Mutational analysis of a nanobody designed against ferrous iron transport protein A

Target, bacterial ferrous iron transport protein A: MIANHIAPLAVFSEHDGPLEIVQVLGDDASSRRLCELGCCVGKQVRVVRRGDPAIVSIGGSRFALAGELQDRVFARPAQS

Starting nanobody, numbered sequentially along its chain: QLQLVESGGGLVQPGGSLRLSCEASGFISGARSMGWYRQAPGKQRELVAFISSDGETFYADSVKGRFTISRDNAKNTVYLQMNSLRPEDTAIYYCATRGRSPGNPYRYKTYWGKGTPVTVSS

Folding the sequences together gives this model.
């Protein structure tokens, strides 16, 4: 359990609640696609079901996110 | 199946250097990245450094400029070079990777090493 600390998205689970994205690694097509889905710095994401792929919720919509992409998105628990 | 073994920890004076190693043995489907985490007594485990499968790196602000993560793919080993060590760096250091569970490709787990202690003290 990694509370209040920044970690790759793959480390979190459905028990961690809303997460704030603090960094997205890389500057390639995958990074751009992540931002198009709403995985941008400052945005919130929730892990609905951990795994490879994970199911994540961004802006109320659910997406399957491959494990490799989860390792590009760094997040921390959102503040109250 | 997968085992992660950390080494290189020890006692060092402030300002000193240590090089941690994490050797992965065994096989796990989907394991592509490695991270170094640390846990000081009474505190929660925190990410220190991370290297993705394609070599992108992340460092905690508290260690930027002092710690370097690197990987030797031929040896299945990840390193953490720790320079300019401070008493605040005292912790047990763990390496970790994530991958799919054997027999269930939809189950995704974190695999942790046993840890290597680092003490920075006069």
């Amino acid at each position: 359990m990694i509370a209040n600390h920044i970690a790759p998205l793959a480390v979190f689970s459905e028990h961690d609640g809303p997460l704030e994205i603090v960094q997205v690694l890389g500057d390639d097509a995958s990074s751009r696609r992540l931002c198009e889905l709403g995985c941008c710095v400052g945005k919130q994401v929730r892990v609905v079901r951990r795994g490879d792929p994970a199911i994540v919720s961004i802006g109320g919509s659910r997406f399957a996110l491959a494990g490799e992409l989860q390792d590009r998105v760094f997040a921390r628990p959102a503040q109250s | 199946q997968l085992q992660l073994v950390e080494s290189g920890g020890g006692l060092v004076q402030p300002g000193g250097s240590l090089r941690l190693s994490c050797e992965a043995s065994g096989f796990i489907s989907g394991a592509r990245s490695m991270g170094w985490y640390r846990q000081a007594p009474g505190k929660q485990r925190e990410l220190v450094a991370f290297i993705s499968s394609d070599g992108e790196t992340f460092y905690a602000d508290s260690v930027k400029g002092r710690f370097t993560i690197s990987r030797d793919n031929a040896k299945n080993t990840v390193y953490l070079q720790m320079n300019s060590l401070r008493p605040e760096d005292t912790a047990i250091y763990y390496c970790a990777t994530r991958g799919r569970s054997p027999g269930n490709p939809y189950r995704y787990k974190t695999y942790w090493g046993k840890g290597t202690p680092v003490t920075v003290s006069s």

All structures, and all gains, losses and neutral effects, are computed rather than measured.

The first step is Arg98→Asn in the binder's CDR3. Arg98 rests on target Ala10 and Val11 and hydrogen-bonds to the Ala10 backbone, but lies near the like charge of target Arg50. The mutation appears beneficial to predicted binding, and the variant becomes the incumbent, the design from which further mutations are made. Asn98 keeps contact with Ala10 and hydrogen-bonds to target Asp71, while binder Tyr108 gains hydrogen bonds to Asp71 and the backbone of target Gly67. Relief of repulsion and these new bonds may both contribute.

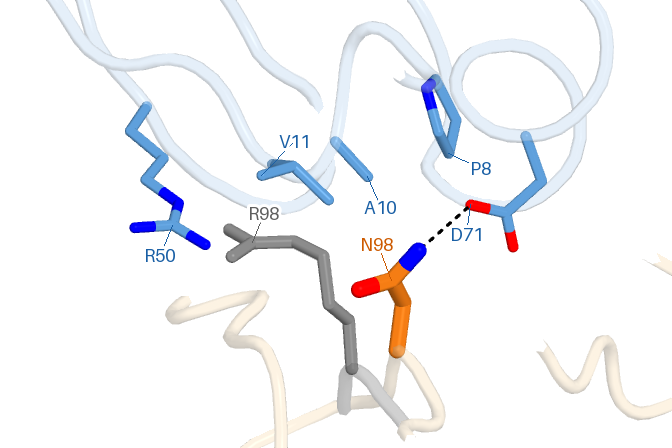
Arg98→Asn near target Ala10, Val11, Arg50 and Asp71, with the old side chain gray, the new one orange and target residues blue. Only one of the repeated predictions is pictured each time, with dashes for its possible hydrogen bonds; only those that persist from model to model count as bonds in the text.

Step 2 combines Ser33→Asp in CDR1 with Asn98→His. Both original residues hydrogen-bond to target Asp71, and Asn98 also touches target Ala10. The pair is predicted to be unfavorable for binding and is discarded. His98 retains the hydrogen bond and meets target Pro8, Ala10 and Val11. Asp33 forms a salt bridge with target Arg72 but puts a negative charge beside Asp71. That repulsion is a plausible cause, although the two mutations cannot be judged separately.

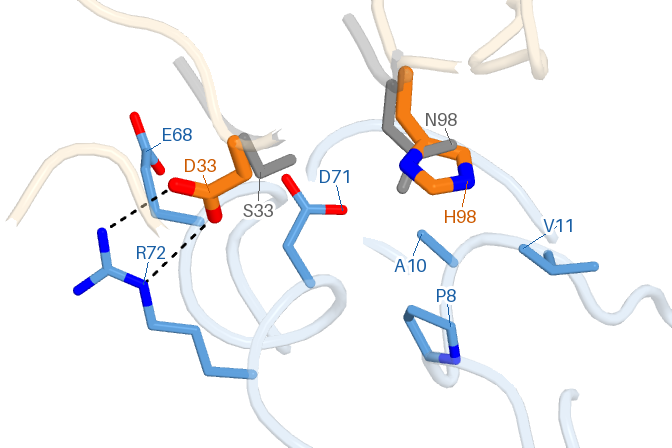
Ser33→Asp and Asn98→His with target Pro8, Ala10, Val11, Asp71 and Arg72.

Step 3, Phe58→Glu, replaces a CDR2 ring that lies against target Ile6, Gln23 and Phe74. The modelled interaction loses a great deal of strength against the incumbent, which is retained. Glu58 cannot be placed reliably, so its contacts are unknown. A carboxylate is presumably a poor substitute for an aromatic ring on this largely nonpolar patch.

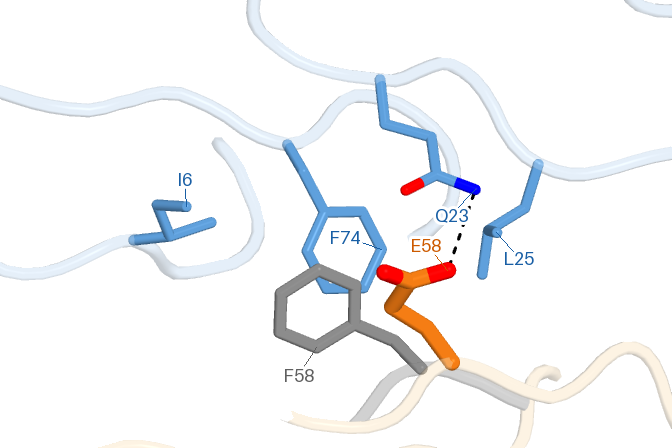
Phe58→Glu with target Ile6, Gln23, Leu25 and Phe74.

Step 4 is Tyr108→Arg in CDR3. The tyrosine contacts target Ala10, Gly51, Asp52 and Gly67, and hydrogen-bonds to the Gly67 backbone, to target Asp71 and, through its own backbone, to target Arg50. The variant's predicted binding parallels that of the incumbent, and it is not adopted. Arg108 keeps the contacts with Gly51, Asp52 and Gly67, including the bond to Gly67, but neither it nor binder Asn98 hydrogen-bonds to Asp71. Its positive charge may compensate near the acidic Asp52, though the contacts do not establish this.

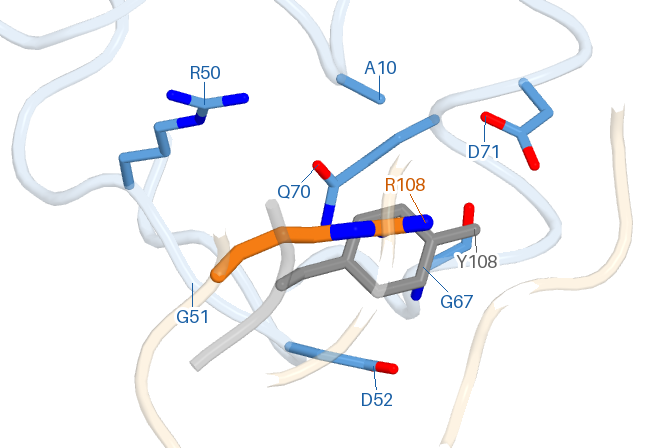
Tyr108→Arg with target Ala10, Gly51, Asp52, Gly67 and Asp71.

Step 5, Lys109→Gln, alters a CDR3 residue that only grazes target Arg50. The variant is expected to associate with the target about as readily as the incumbent, and Lys109 stays. Gln109 is just as peripheral, which probably explains why removing the charge matters little.

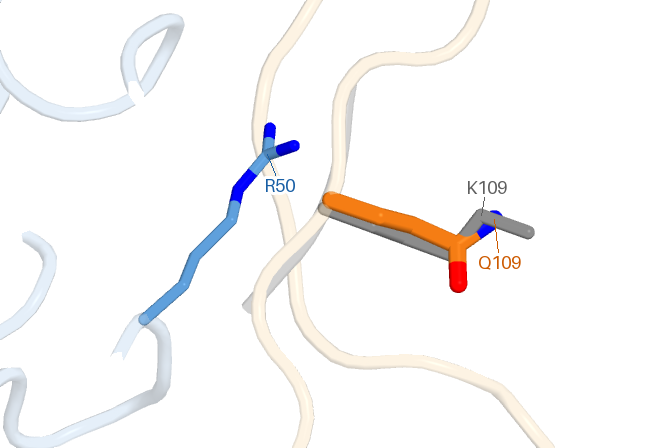
Lys109→Gln beside target Arg50.

Step 6 is Ser52→Thr in CDR2, where the serine makes marginal contact with target Leu25. The mutation appears beneficial to computed binding and is carried forward. Thr52 lightly touches target Leu25, Asp71 and Arg72. Its extra methyl group may fill a small gap or steady the loop, but such faint contacts do not fully explain the gain.

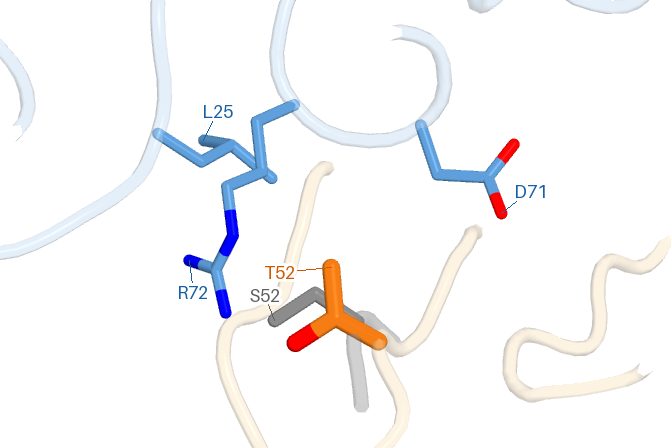
Ser52→Thr with target Leu25, Asp71 and Arg72.

Step 7, Phe58→Leu, returns to the binder ring that covers target Ile6, Gln23 and Phe74. The mutation is predicted to be unfavorable for binding and is dropped. Leu58 keeps Gln23 and Phe74 and reaches target Leu25, but loses Ile6. Hydrophobicity alone thus seems insufficient, and the reach and flat face of phenylalanine probably matter.

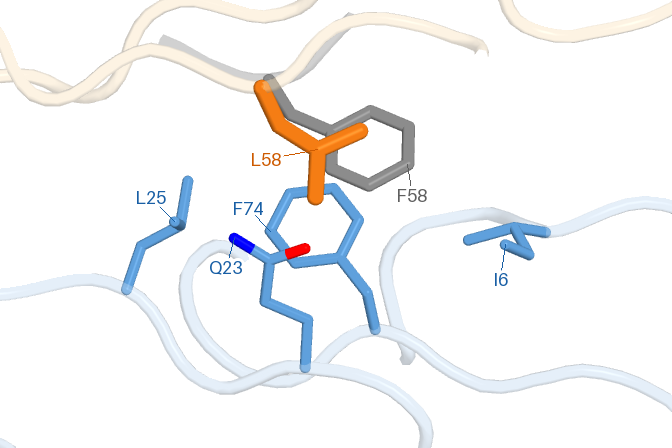
Phe58→Leu with target Ile6, Gln23, Leu25 and Phe74.

Step 8 is Asn98→Lys, at the binder residue that touches target Ala10 and hydrogen-bonds to target Asp71. The computed interaction loses strength against the incumbent, so Asn98 remains. Lys98 contacts only Ala10 and forms no salt bridge with Asp71, and a hydrogen bond between binder Thr110 and target Arg50 disappears. Together with the first step, this suggests that a long, positive side chain suits the position less well than a short amide.

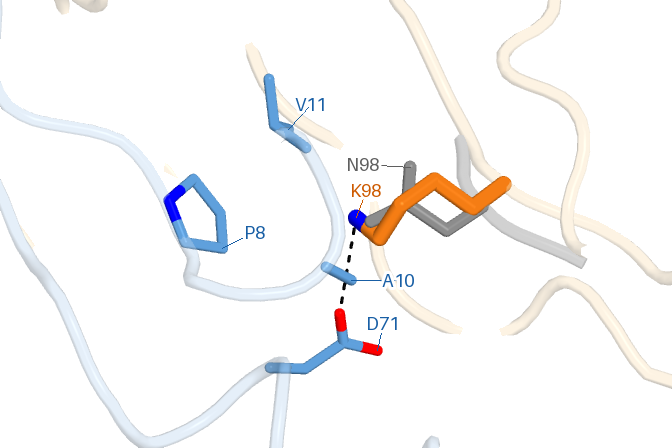
Asn98→Lys with target Pro8, Ala10, Val11 and Asp71.

Step 9, Arg32→Ala, shortens a CDR1 side chain that leans on target Glu68. The variant's predicted binding is on a par with the incumbent's, and the mutation is not kept. Ala32 has no persistent contact with the target. Binder Asn98 also loses its contact with target Ala10, and binder Thr110 its bond to target Arg50, so these interactions probably contribute little.

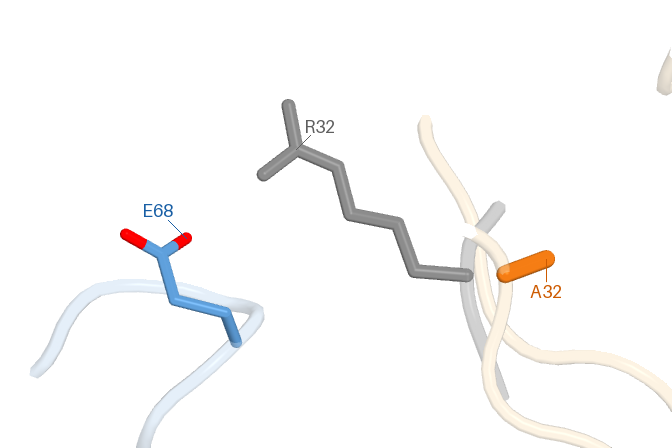
Arg32→Ala beside target Glu68.

Step 10 pairs Phe58→Asn with Tyr106→Gly in CDR3. Phe58 sits on target Ile6, Gln23 and Phe74, whereas Tyr106 shares a backbone-to-backbone hydrogen bond with target Asp52. The variant is predicted to associate less readily than the incumbent and is set aside. Gly106 preserves the backbone bond, and Asn58 touches target Leu25 and Phe74 but neither Ile6 nor Gln23. Binder Arg100 gains a salt bridge to target Glu68, while contacts with target Gly26, Arg50 and Gly51 are lost elsewhere. The other substitutions at binder position 58 point to the missing ring, but added flexibility from glycine cannot be excluded.

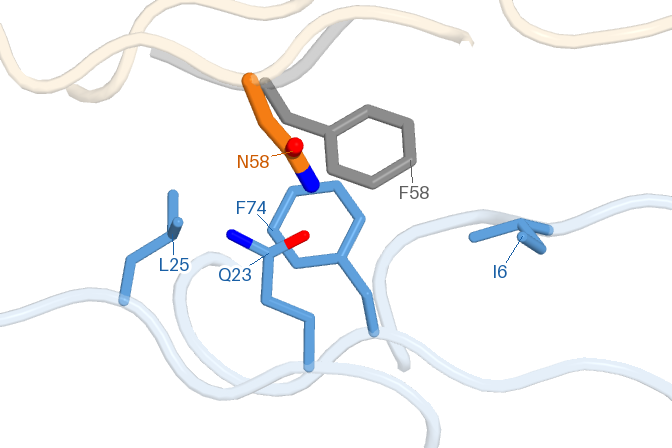
Phe58→Asn with target Ile6, Gln23, Leu25 and Phe74.

Step 11 introduces Asp54→Tyr in CDR2 and Arg107→Asp in CDR3. Asp54 forms a salt bridge with target Arg72, and Arg107 has no stable partner on the target. The pair appears beneficial to predicted binding, and both mutations enter the incumbent. Tyr54 lies against Arg72, which now forms a salt bridge with binder Glu56, and Asp107 merely brushes target Asp52. The contact of binder Asn98 with target Ala10 and the bond of binder Thr110 to target Arg50 are lost. Giving Arg72 an aromatic neighbor while it keeps an acidic partner could account for the gain, but neither mutation is tested alone.

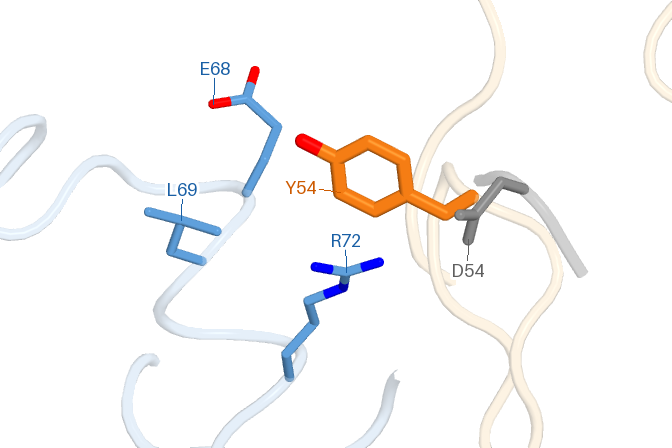
Asp54→Tyr with target Glu68, Leu69 and Arg72.

Step 12 is Tyr106→His, at the binder residue whose main chain bonds to that of target Asp52. The mutation is neutral for modelled binding, and the incumbent stands. His106 makes the same bond, consistent with an interaction that depends little on the side chain.

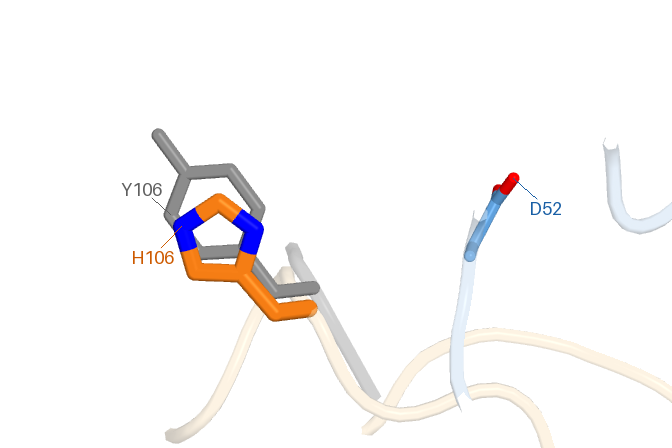
Tyr106→His beside target Asp52.

Step 13 combines Ser53→Arg and Tyr54→Arg in CDR2. Ser53 skims target Glu68, and Tyr54 rests on target Arg72. The predicted interaction roughly keeps the strength of the incumbent, and neither mutation is retained. Arg53 still only skims Glu68. Arg54 forms a salt bridge with target Asp28 but sits near the positive Arg72, which loses its salt bridge to binder Glu56. These electrostatic gains and losses may approximately cancel.

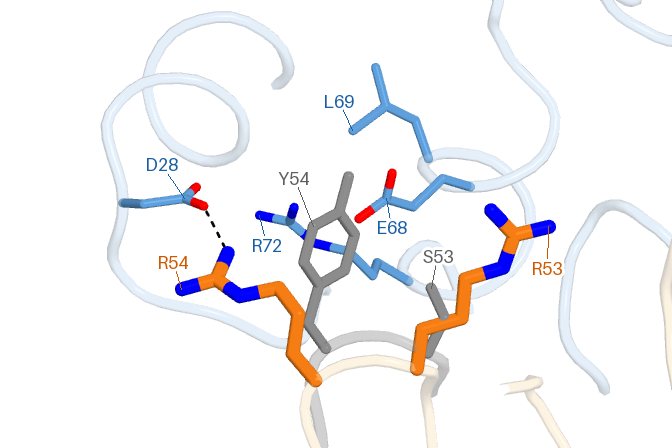
Ser53→Arg and Tyr54→Arg with target Asp28, Glu68 and Arg72.

Step 14, Thr52→Lys, changes the binder residue in light contact with target Leu25, Asp71 and Arg72. In computed binding the variant underperforms the incumbent by a wide margin, and it is rejected. Lys52 presses against Leu25 and Arg72 and forms a salt bridge with target Glu68, and binder Glu56 gains a hydrogen bond to the backbone of target Gly26. However, the lysine brings positive charge close to Arg72, and binder Tyr54 loses its contact with that arginine. Repulsion and crowding probably outweigh the added interactions.

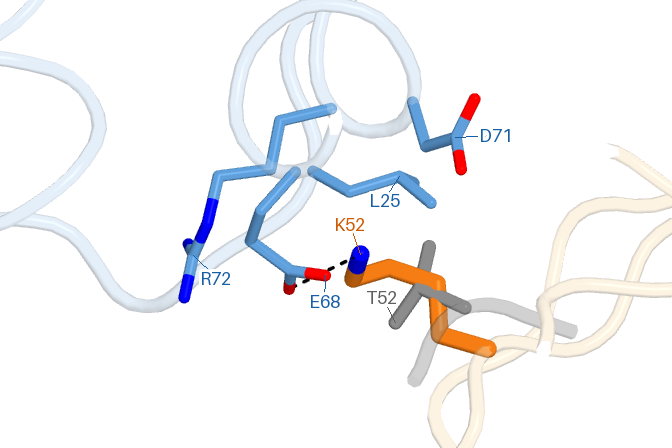
Thr52→Lys with target Leu25, Glu68, Asp71 and Arg72.

Step 15 pairs Tyr54→Val with Thr110→Gln in CDR3. Tyr54 lies on target Arg72, while Thr110 is only at the edge of contact with target Ala10, Val11 and Arg50. The variant is expected to associate less readily than the incumbent and is not kept. Val54 scarcely reaches Arg72, Gln110 settles against Val11, and the backbone of binder Tyr108 gains a hydrogen bond to Arg50. Reduced coverage of Arg72 is a likely cost, though Gln110 may share responsibility.

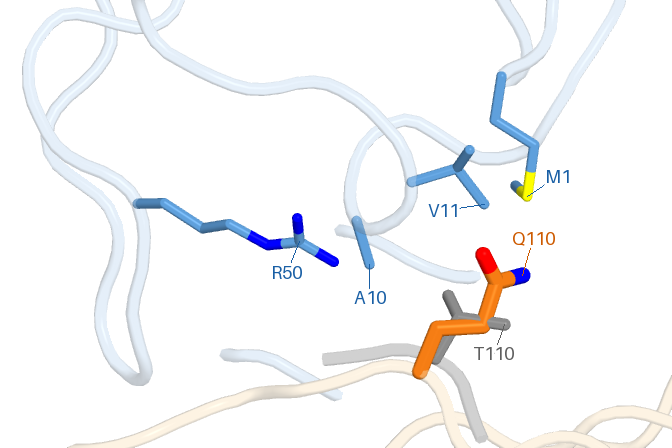
Thr110→Gln with target Met1, Ala10, Val11 and Arg50.

Step 16, Phe50→Tyr, adds a hydroxyl to a CDR2 ring that contacts target Pro8, Asp71 and Phe74. The mutation appears detrimental to predicted binding, and Phe50 is retained. Tyr50 stays on Pro8 and Phe74 and hydrogen-bonds to Asp71. Binder Asn98 regains target Ala10, and binder Tyr108 and Thr110 gain hydrogen bonds to target Arg50, yet Asn98 and Tyr108 no longer fit closely against Asp71. The hydroxyl may disturb an already well-occupied site, and its new bond may not repay the cost of removing it from water.

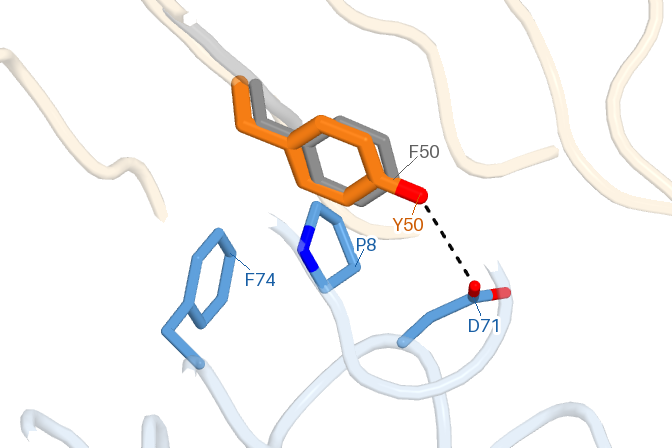
Phe50→Tyr with target Pro8, Asp71 and Phe74.

The best design overall is the incumbent from step 11, carrying Ser52→Thr, Asp54→Tyr, Arg98→Asn and Arg107→Asp. It is predicted to bind far better than the starting nanobody, and its interface is modelled with moderate confidence.

Final sequence: QLQLVESGGGLVQPGGSLRLSCEASGFISGARSMGWYRQAPGKQRELVAFITSYGETFYADSVKGRFTISRDNAKNTVYLQMNSLRPEDTAIYYCATNGRSPGNPYDYKTYWGKGTPVTVSS

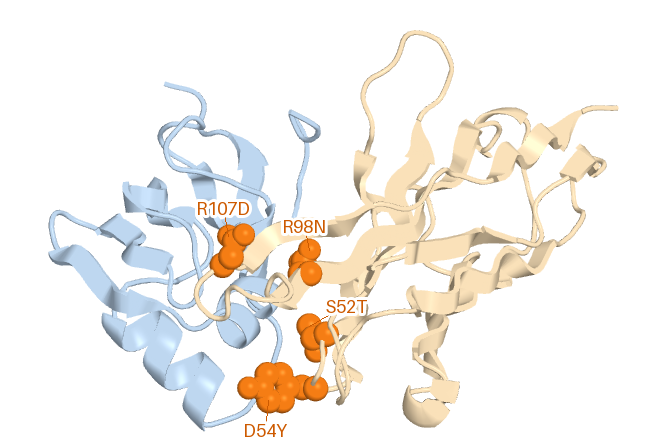
The whole final complex, with the target pale blue, the binder pale orange and the side chains that differ from the start as orange spheres.

The predictions favor a binder that covers the target surface around Ile6, Pro8 and Phe74 with nonpolar aromatic rings, here Phe50 and Phe58. At target Asp71 they favor neutral hydrogen-bonding partners, supplied by binder Ser33, Asn98 and Tyr108, although arginine is tolerated in place of Tyr108. Around target Arg72, the preferred arrangement is a compact threonine at binder position 52, a large side chain such as tyrosine at 54 and the acidic Glu56, with the caveat that position 54 is only changed in double mutants. Binder Arg100 pairs with target Asp52 and Glu68, and binder position 106 holds Asp52 through its backbone. Binder positions 32, 106 and 109 accept the single substitutions tried with little predicted effect.

The predictions disfavor replacing the binder's Phe58 with a smaller or charged residue, adding a hydroxyl to its Phe50, and placing lysine at its position 52 or a long positive side chain at 98. Less certainly, they argue against an acid at binder position 33 and a small side chain at 54. Several variants gain a salt bridge or hydrogen bond and are still predicted to bind less well, so a new polar contact should be weighed against the like charges it approaches and the packing it displaces.